# Side-chain substitutions in a minibinder against a DUF2267 protein

The binder covers a largely helical surface, rich in aromatic and aliphatic side chains and edged by loops, on a DUF2267 domain-containing protein from Cytophagales. All structures and binding effects described here are computed, not measured.

Target sequence: MMDFNKYAAKGNQILDEVAVELGFVDDRERAGRILRAVLHTLRERLTIQESFQLIAQLPFVIKALYVEGWKYQEKPFRIKHIGEFVKNVIHEDFPVGHHDISTAKDGENAIMAVLKVIKRHVSEGEIRDILATIPADLHPLWGEVKKEPSS

Starting binder, 68 residues in three helices: SSSSKEFIISILISIHNTVIEANNGKISEKEAIKRIKELIKQLVEGFSEEFVRKIAYSMYEEVKENLQ

Structure prediction before any mutation:
Amino acid sequence: MMDFNKYAAKGNQILDEVAVELGFVDDRERAGRILRAVLHTLRERLTIQESFQLIAQLPFVIKALYVEGWKYQEKPFRIKHIGEFVKNVIHEDFPVGHHDISTAKDGENAIMAVLKVIKRHVSEGEIRDILATIPADLHPLWGEVKKEPSS
Amino acid sequence: SSSSKEFIISILISIHNTVIEANNGKISEKEAIKRIKELIKQLVEGFSEEFVRKIAYSMYEEVKENLQ
Repeated sequence: MMDFNKYAAKGNQILDEVAVELGFVDDRERAGRILRAVLHTLRERLTIQESFQLIAQLPFVIKALYVEGWKYQEKPFRIKHIGEFVKNVIHEDFPVGHHDISTAKDGENAIMAVLKVIKRHVSEGEIRDILATIPADLHPLWGEVKKEPSS
Repeated sequence: SSSSKEFIISILISIHNTVIEANNGKISEKEAIKRIKELIKQLVEGFSEEFVRKIAYSMYEEVKENLQ
């Protein structure tokens, strides 16, 4: 009973981190909608194994947020470009998507904010594994400059 | 949505309490994982038993570890 409040607090800490990175501190509801939309877009673009490895390192309540409402599809849909990823995030933030995210640039920044928070809670090795399996054009969303081809 | 949120929270509380029961010796780990799998099946659709078990075990281990 009181132990569950600890996990609710961990969830709220992540929401507060996302809100700070988005530039609005007192709006957990908006931060939560954006976080959910980014996670649900990500789960459709990672393989099942990649998703499991990622969420295994995320707090209990975030694991649940990642998987809730997830219907299995046997083939992953791979998005290669940032604009398409942004469009999918806005779509997943239904019905308030364009109210939460006004422009394509705001969408890019929102995704980067969420992924920056995710990176704080996940090992560098797991992030490297993800970057190795997604298109290079998506690396900037993770705050990773596309290093020279030798990187 | 808000009603969806309340349902998800109730599932999470049930998972958490199941882990506490196992940690207190009231049920076995095997029984706890079985119950948690059934709760996760209320959150997802169409996934294999293996995937559901992996998520259940991940949640079980995290909650159990943080009870220490």

Binder helices 1 and 3 sit over the target's Phe4, Tyr7 and Phe60, while the loop before helix 3 runs alongside target Trp70 to Tyr72. Each round makes substitutions in the parent, the best binder so far, and only a variant predicted to be better replaces it.

## Round 1: Phe47→Met and Ile55→Tyr

Given Phe47→Met and Ile55→Tyr, the model expects greatly diminished binding. In the parent, loop residue Phe47 rests against target Ile48, Trp70, Lys71 and Tyr72, and Ile55 in helix 3 meets the target's Phe52 and Ile55. The variant cannot be placed reliably, so its contacts offer no explanation. The starting design remains the parent.

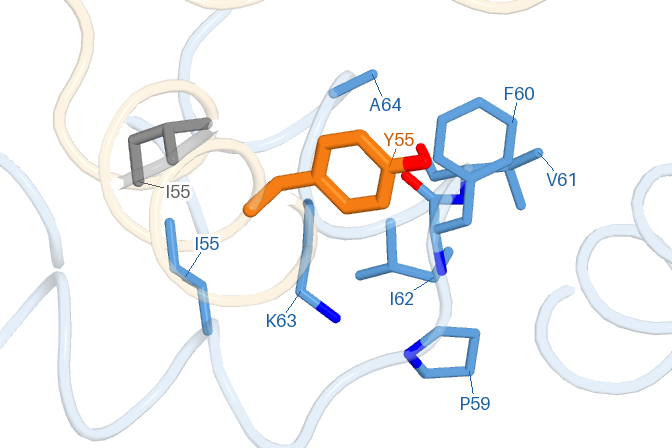
Binder Ile55→Tyr, overlaid on the parent's pose near target Ile55, Phe60 and Lys63, with the old side chain gray, the new one orange and target residues blue. In every panel, a dashed line is a polar contact in that particular model; only those that persist from model to model count as bonds in the text.

## Round 2: Leu12→Trp and Glu45→Gln

Following Leu12→Trp and Glu45→Gln, predicted binding is sharply reduced. Leu12, in helix 1, nestles among target Phe4, Phe60, Val61 and Ala64. Tryptophan reaches target Ala8 but loses Phe4 and Ala64. In the loop, Gln45 keeps the backbone hydrogen bonds to target Trp70 and Tyr72, so a poorly fitting indole seems the likelier cause.

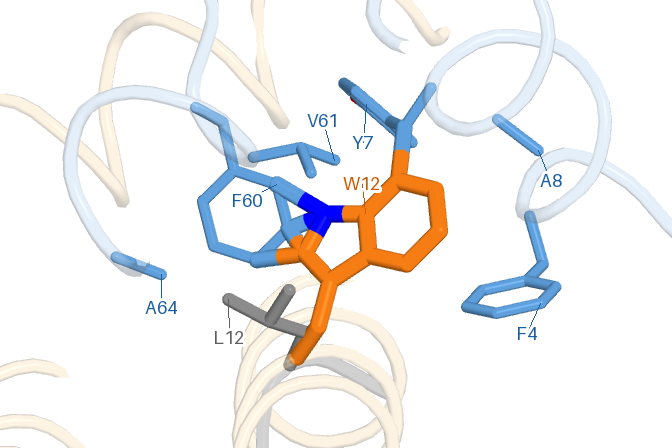
Binder Leu12→Trp among target Phe4, Ala8, Phe60 and Val61.

## Round 3: Leu12→Phe and Glu45→Phe

Modelled binding after Leu12→Phe and Glu45→Phe deteriorates badly. Phe12 trades target Val61 and Ala64 for Tyr7, and binder His16 loses its packing against target Phe4 and Tyr7. Phe45 preserves the backbone bonds. The ring at position 12 may shift helix 1, although neither substitution is isolated.

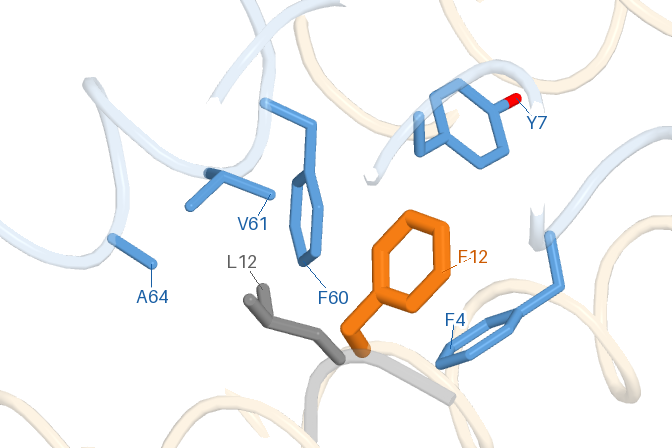
Binder Leu12→Phe beside target Phe4, Tyr7 and Phe60.

## Round 4: Leu12→Val and Glu62→Phe

With Leu12→Val and Glu62→Phe, the model expects much weaker binding. No dependable complex emerges. The parent's Glu62, in helix 3, hydrogen-bonds to the backbone of target Phe60 and pairs with target Lys63. Phenylalanine can do neither, and valine may underfill the leucine's site.

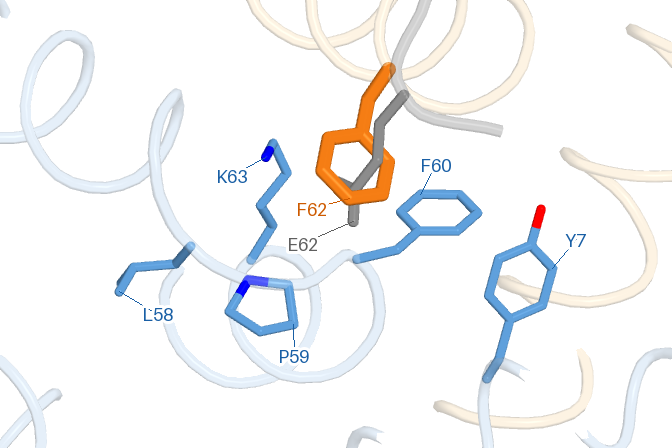
Binder Glu62→Phe near target Pro59, Phe60 and Lys63.

## Round 5: Lys5→Ile and His16→Asn

Following Lys5→Ile and His16→Asn, computed binding is reduced. Both sit in helix 1. Ile5 gives up a salt bridge to target Glu29. Asn16 still touches target Phe4 and Tyr7, but loses target Asp3 and histidine's hydrogen bond to the Phe4 backbone. Either substitution could be responsible.

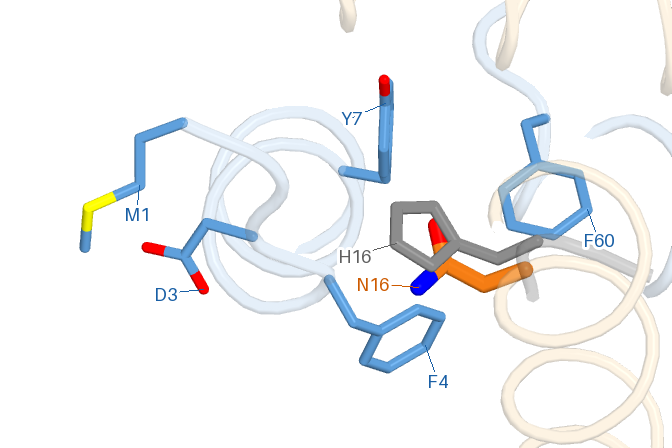
Binder His16→Asn beside target Asp3, Phe4 and Tyr7.

## Round 6: Leu12→Glu and Phe47→Ile

Predicted binding after Leu12→Glu and Phe47→Ile falls steeply. Glu12 loses target Phe4 and brings a charge among nonpolar groups, where shedding water is probably costly. Ile47 no longer reaches target Lys71, and binder Phe51 parts from target Trp70.

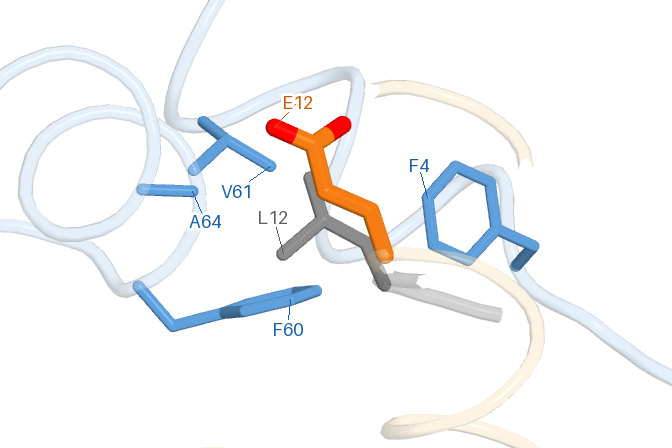
Binder Leu12→Glu among target Phe4, Phe60, Val61 and Ala64.

## Round 7: Ile8→His and Gly46→Trp

Given Ile8→His and Gly46→Trp, the model expects diminished binding. His8, in helix 1, retains the contact with target Glu68. Where glycine only grazes target Tyr72, Trp46 lies against Lys71 and Tyr72 and forms backbone hydrogen bonds. However, binder Glu45 loses its bond to target Tyr72, and binder Phe47 leaves target Ile48 and Lys71, suggesting a costly loop rearrangement.

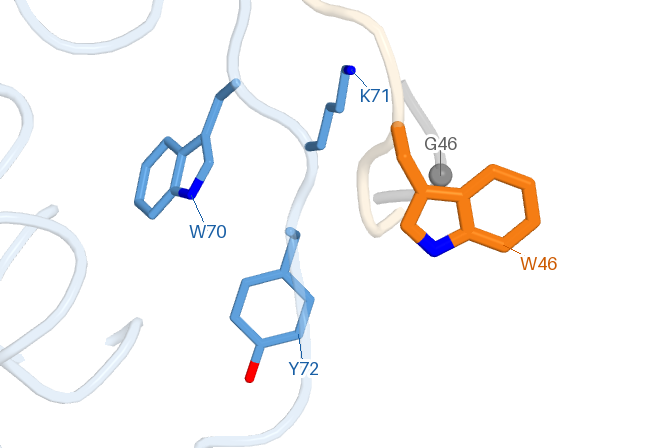
Binder Gly46→Trp alongside target Trp70, Lys71 and Tyr72.

## Round 8: Ile20→Trp and Phe47→Asp

Following Ile20→Trp and Phe47→Asp, predicted binding is greatly reduced, and the binder's placement is uncertain. The parent's Ile20, in helix 1, only brushes target Asp3. Exchanging the well-packed Phe47 ring for a carboxylate is therefore the more plausible culprit.

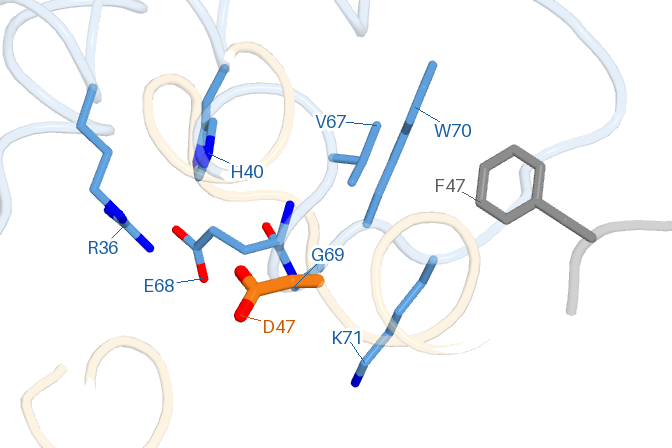
Binder Phe47→Asp, overlaid on the parent's pose near target Gly69, Trp70 and Lys71.

## Round 9: Lys5→Arg and Ser58→Trp

Computed binding after Lys5→Arg and Ser58→Trp deteriorates. In helix 3, Trp58 covers target Phe52, Ile55, Ala56 and Lys63, a patch serine hardly reaches. Yet Arg5 drops the salt bridge to target Glu29, and binder His16 and Met59 lose packing against target Phe4 and Ala64, respectively. These losses may outweigh the added surface.

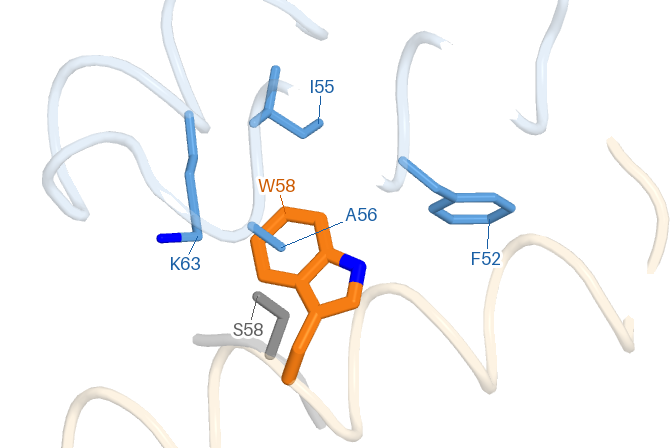
Binder Ser58→Trp beside target Phe52, Ile55, Ala56 and Lys63.

## Round 10: Thr18→Val and Val44→Pro

With Thr18→Val and Val44→Pro, the model expects far poorer binding and finds no convincing arrangement. Thr18, in helix 1, has no lasting target contact, whereas Val44 touches target Val67. Proline's constrained backbone may distort the loop beside its hydrogen bonds to the target.

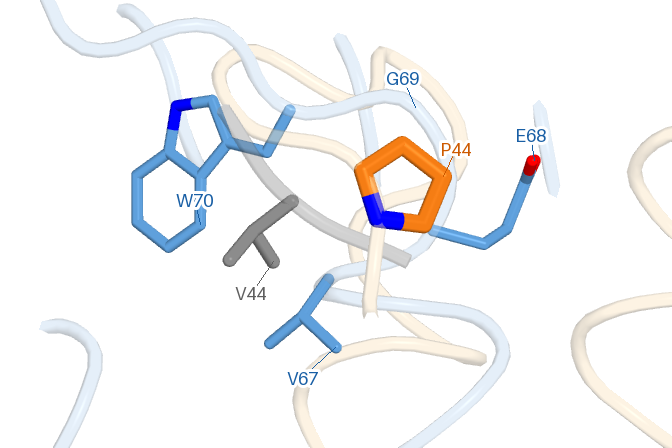
Binder Val44→Pro, overlaid on the parent's pose near target Val67 to Trp70.

## Round 11: Met59→Asp and Asn66→Asp

Following Met59→Asp and Asn66→Asp, modelled binding is severely reduced, with no trustworthy pose. In the parent's helix 3, Met59 lies against target Phe60, Lys63 and Ala64, while Asn66 meets target Lys6 and Tyr7. Burying a charge in methionine's place is a plausible cause, but this round cannot separate the two substitutions.

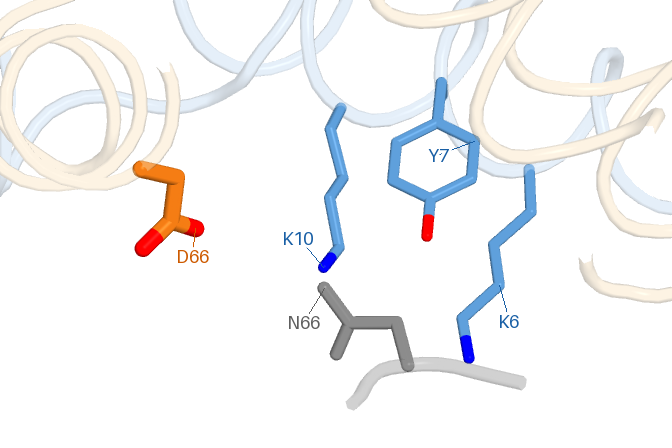
Binder Asn66→Asp, overlaid on the parent's pose near target Lys6, Tyr7 and Lys10.

## Round 12: Leu12→Phe and Val63→Phe

Predicted binding after Leu12→Phe and Val63→Phe worsens drastically, and the complex is too uncertain to interpret. In the parent, Leu12 and Val63 both touch target Phe60, from helices 1 and 3, so two added rings may crowd it. The parent is still the starting design.

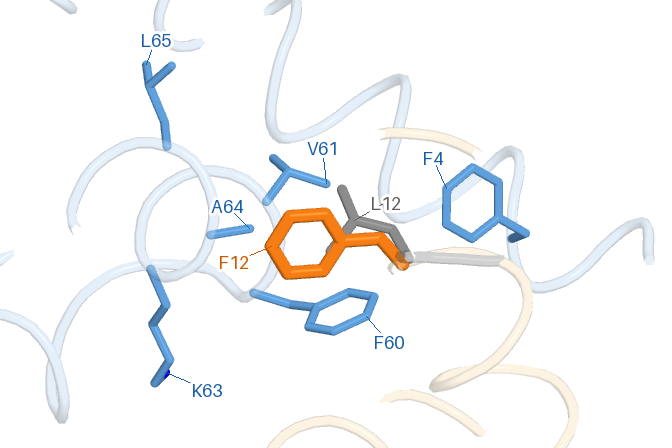
Binder Leu12→Phe, overlaid on the parent's pose near target Phe4, Phe60 and Ala64.

## Round 13: Ser2→Asn and His16→Phe

Given Ser2→Asn and His16→Phe, the model expects improved binding. Phe16 forfeits histidine's hydrogen bond but keeps target Asp3, Phe4 and Tyr7 and adds Met2. Binder Asn66 switches its hydrogen bonding from target Lys6 to Lys10. Binder position 2 has no stable contact either way, so broader nonpolar packing at 16 probably explains the gain. This variant becomes the parent.

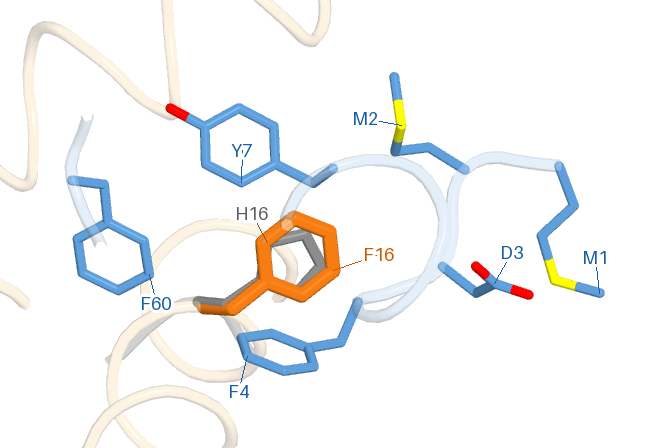
Binder His16→Phe beside target Met2, Asp3, Phe4 and Tyr7.

## Round 14: Phe47→Tyr and Phe51→Ile

Following Phe47→Tyr and Phe51→Ile, computed binding is sharply reduced. Tyr47 keeps phenylalanine's partners and adds a hydrogen bond to target Trp70. Ile51, in helix 3, holds target Ile48 but loses Trp70. Lost aromatic packing or a poorly accommodated hydroxyl could be responsible. Neither substitution is kept.

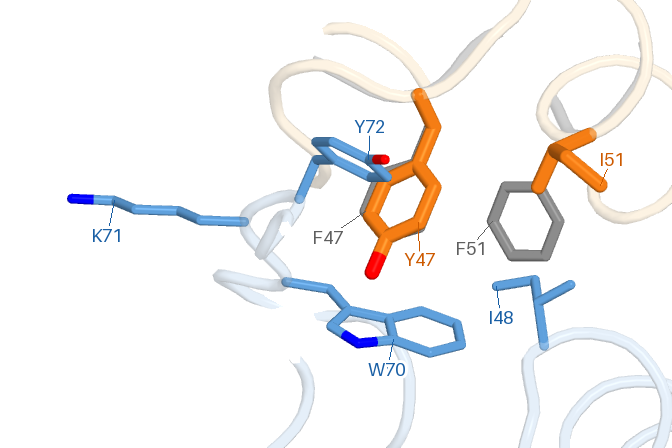
Binder Phe47→Tyr and Phe51→Ile near target Ile48, Trp70 and Tyr72.

## Round 15: Ile13→Lys and Asn66→Asp

Modelled binding after Ile13→Lys and Asn66→Asp improves. Lys13, in helix 1, touches target Phe4 as isoleucine does. Asp66 turns the hydrogen bond with target Lys10 into a salt bridge, hydrogen-bonds to target Tyr7 and reaches target Met2. Charge pairing likely helps, which points toward Met59→Asp as the problem in round 11, although the parents differ. Both substitutions carry forward.

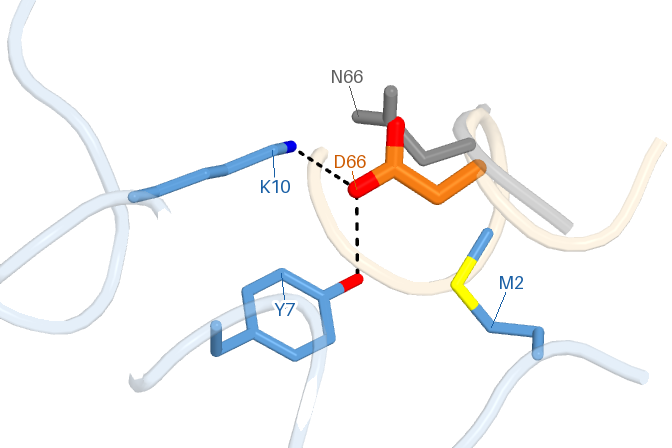
Binder Asn66→Asp with target Met2, Tyr7 and Lys10.

## Round 16: Val44→Ile and Val63→Ile

With Val44→Ile and Val63→Ile, the model expects stronger binding. Ile44 contacts target Trp70 instead of Val67. Ile63 spans target Tyr7 and Phe60, where this parent's valine meets only Phe60. The extra carbons may fill small gaps, even though binder Ile55 loses the target's Phe52 and Ile55. This is the new parent.

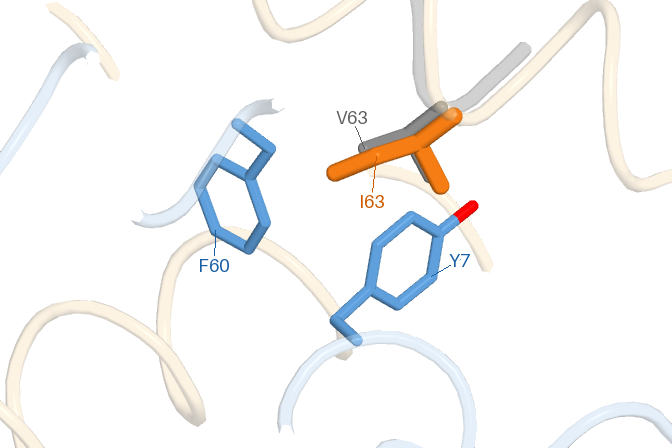
Binder Val63→Ile beside target Tyr7 and Phe60.

## Round 17: Lys5→Trp and Ile8→Val

Following Lys5→Trp and Ile8→Val, predicted binding is greatly reduced. Lys5 has no persistent target contact in this parent, and Trp5 gains target Leu65. The shorter Val8 nearly loses target Glu68. These modest changes do not explain so large a drop. The parent stands.

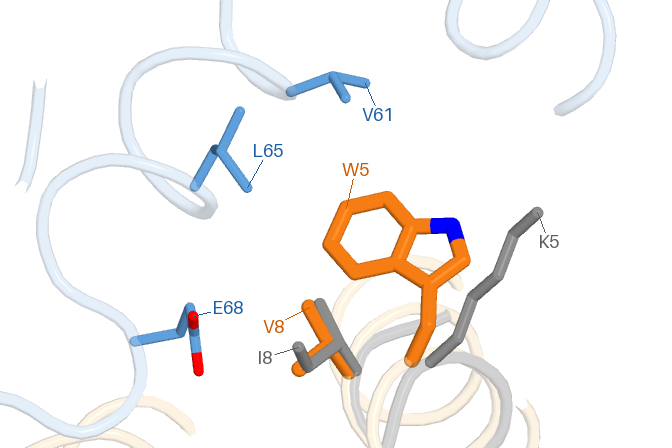
Binder Lys5→Trp and Ile8→Val near target Val61, Leu65 and Glu68.

## The resulting design

The best design comes from round 16 and carries Ser2→Asn, Ile13→Lys, His16→Phe, Val44→Ile, Val63→Ile and Asn66→Asp. It is predicted to bind far better than the start, with a confidently modelled interface.

Final sequence: SNSSKEFIISILKSIFNTVIEANNGKISEKEAIKRIKELIKQLIEGFSEEFVRKIAYSMYEEIKEDLQ

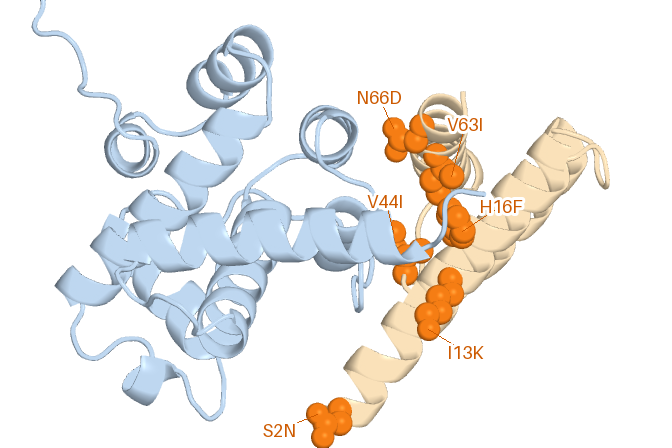
The final complex, with the target pale blue, the binder pale orange and side chains that differ from the start as orange spheres.

## What this target wants from a binder

The predictions favor closely fitted nonpolar side chains around target Phe4, Tyr7 and Phe60: binder Leu12, Ile15, Phe16, Met59 and Ile63. At the rim, they favor acidic binder residues at 62 and 66, facing target Lys63 and Lys10. Around target Trp70, they favor binder Ile44, Phe47 and Phe51, with binder Leu43 and Glu45 positioned for backbone hydrogen bonds.

Because the substitutions come in pairs, individual preferences remain inferences. Every variant replacing binder Leu12 or Phe47 is predicted to be far worse, so these look best left alone. The predictions also discourage aspartate at binder position 59, proline at 44 and tryptophan at 46 or 58. Overall, they favor modest changes that extend existing contacts over bulky additions that disturb their neighbours.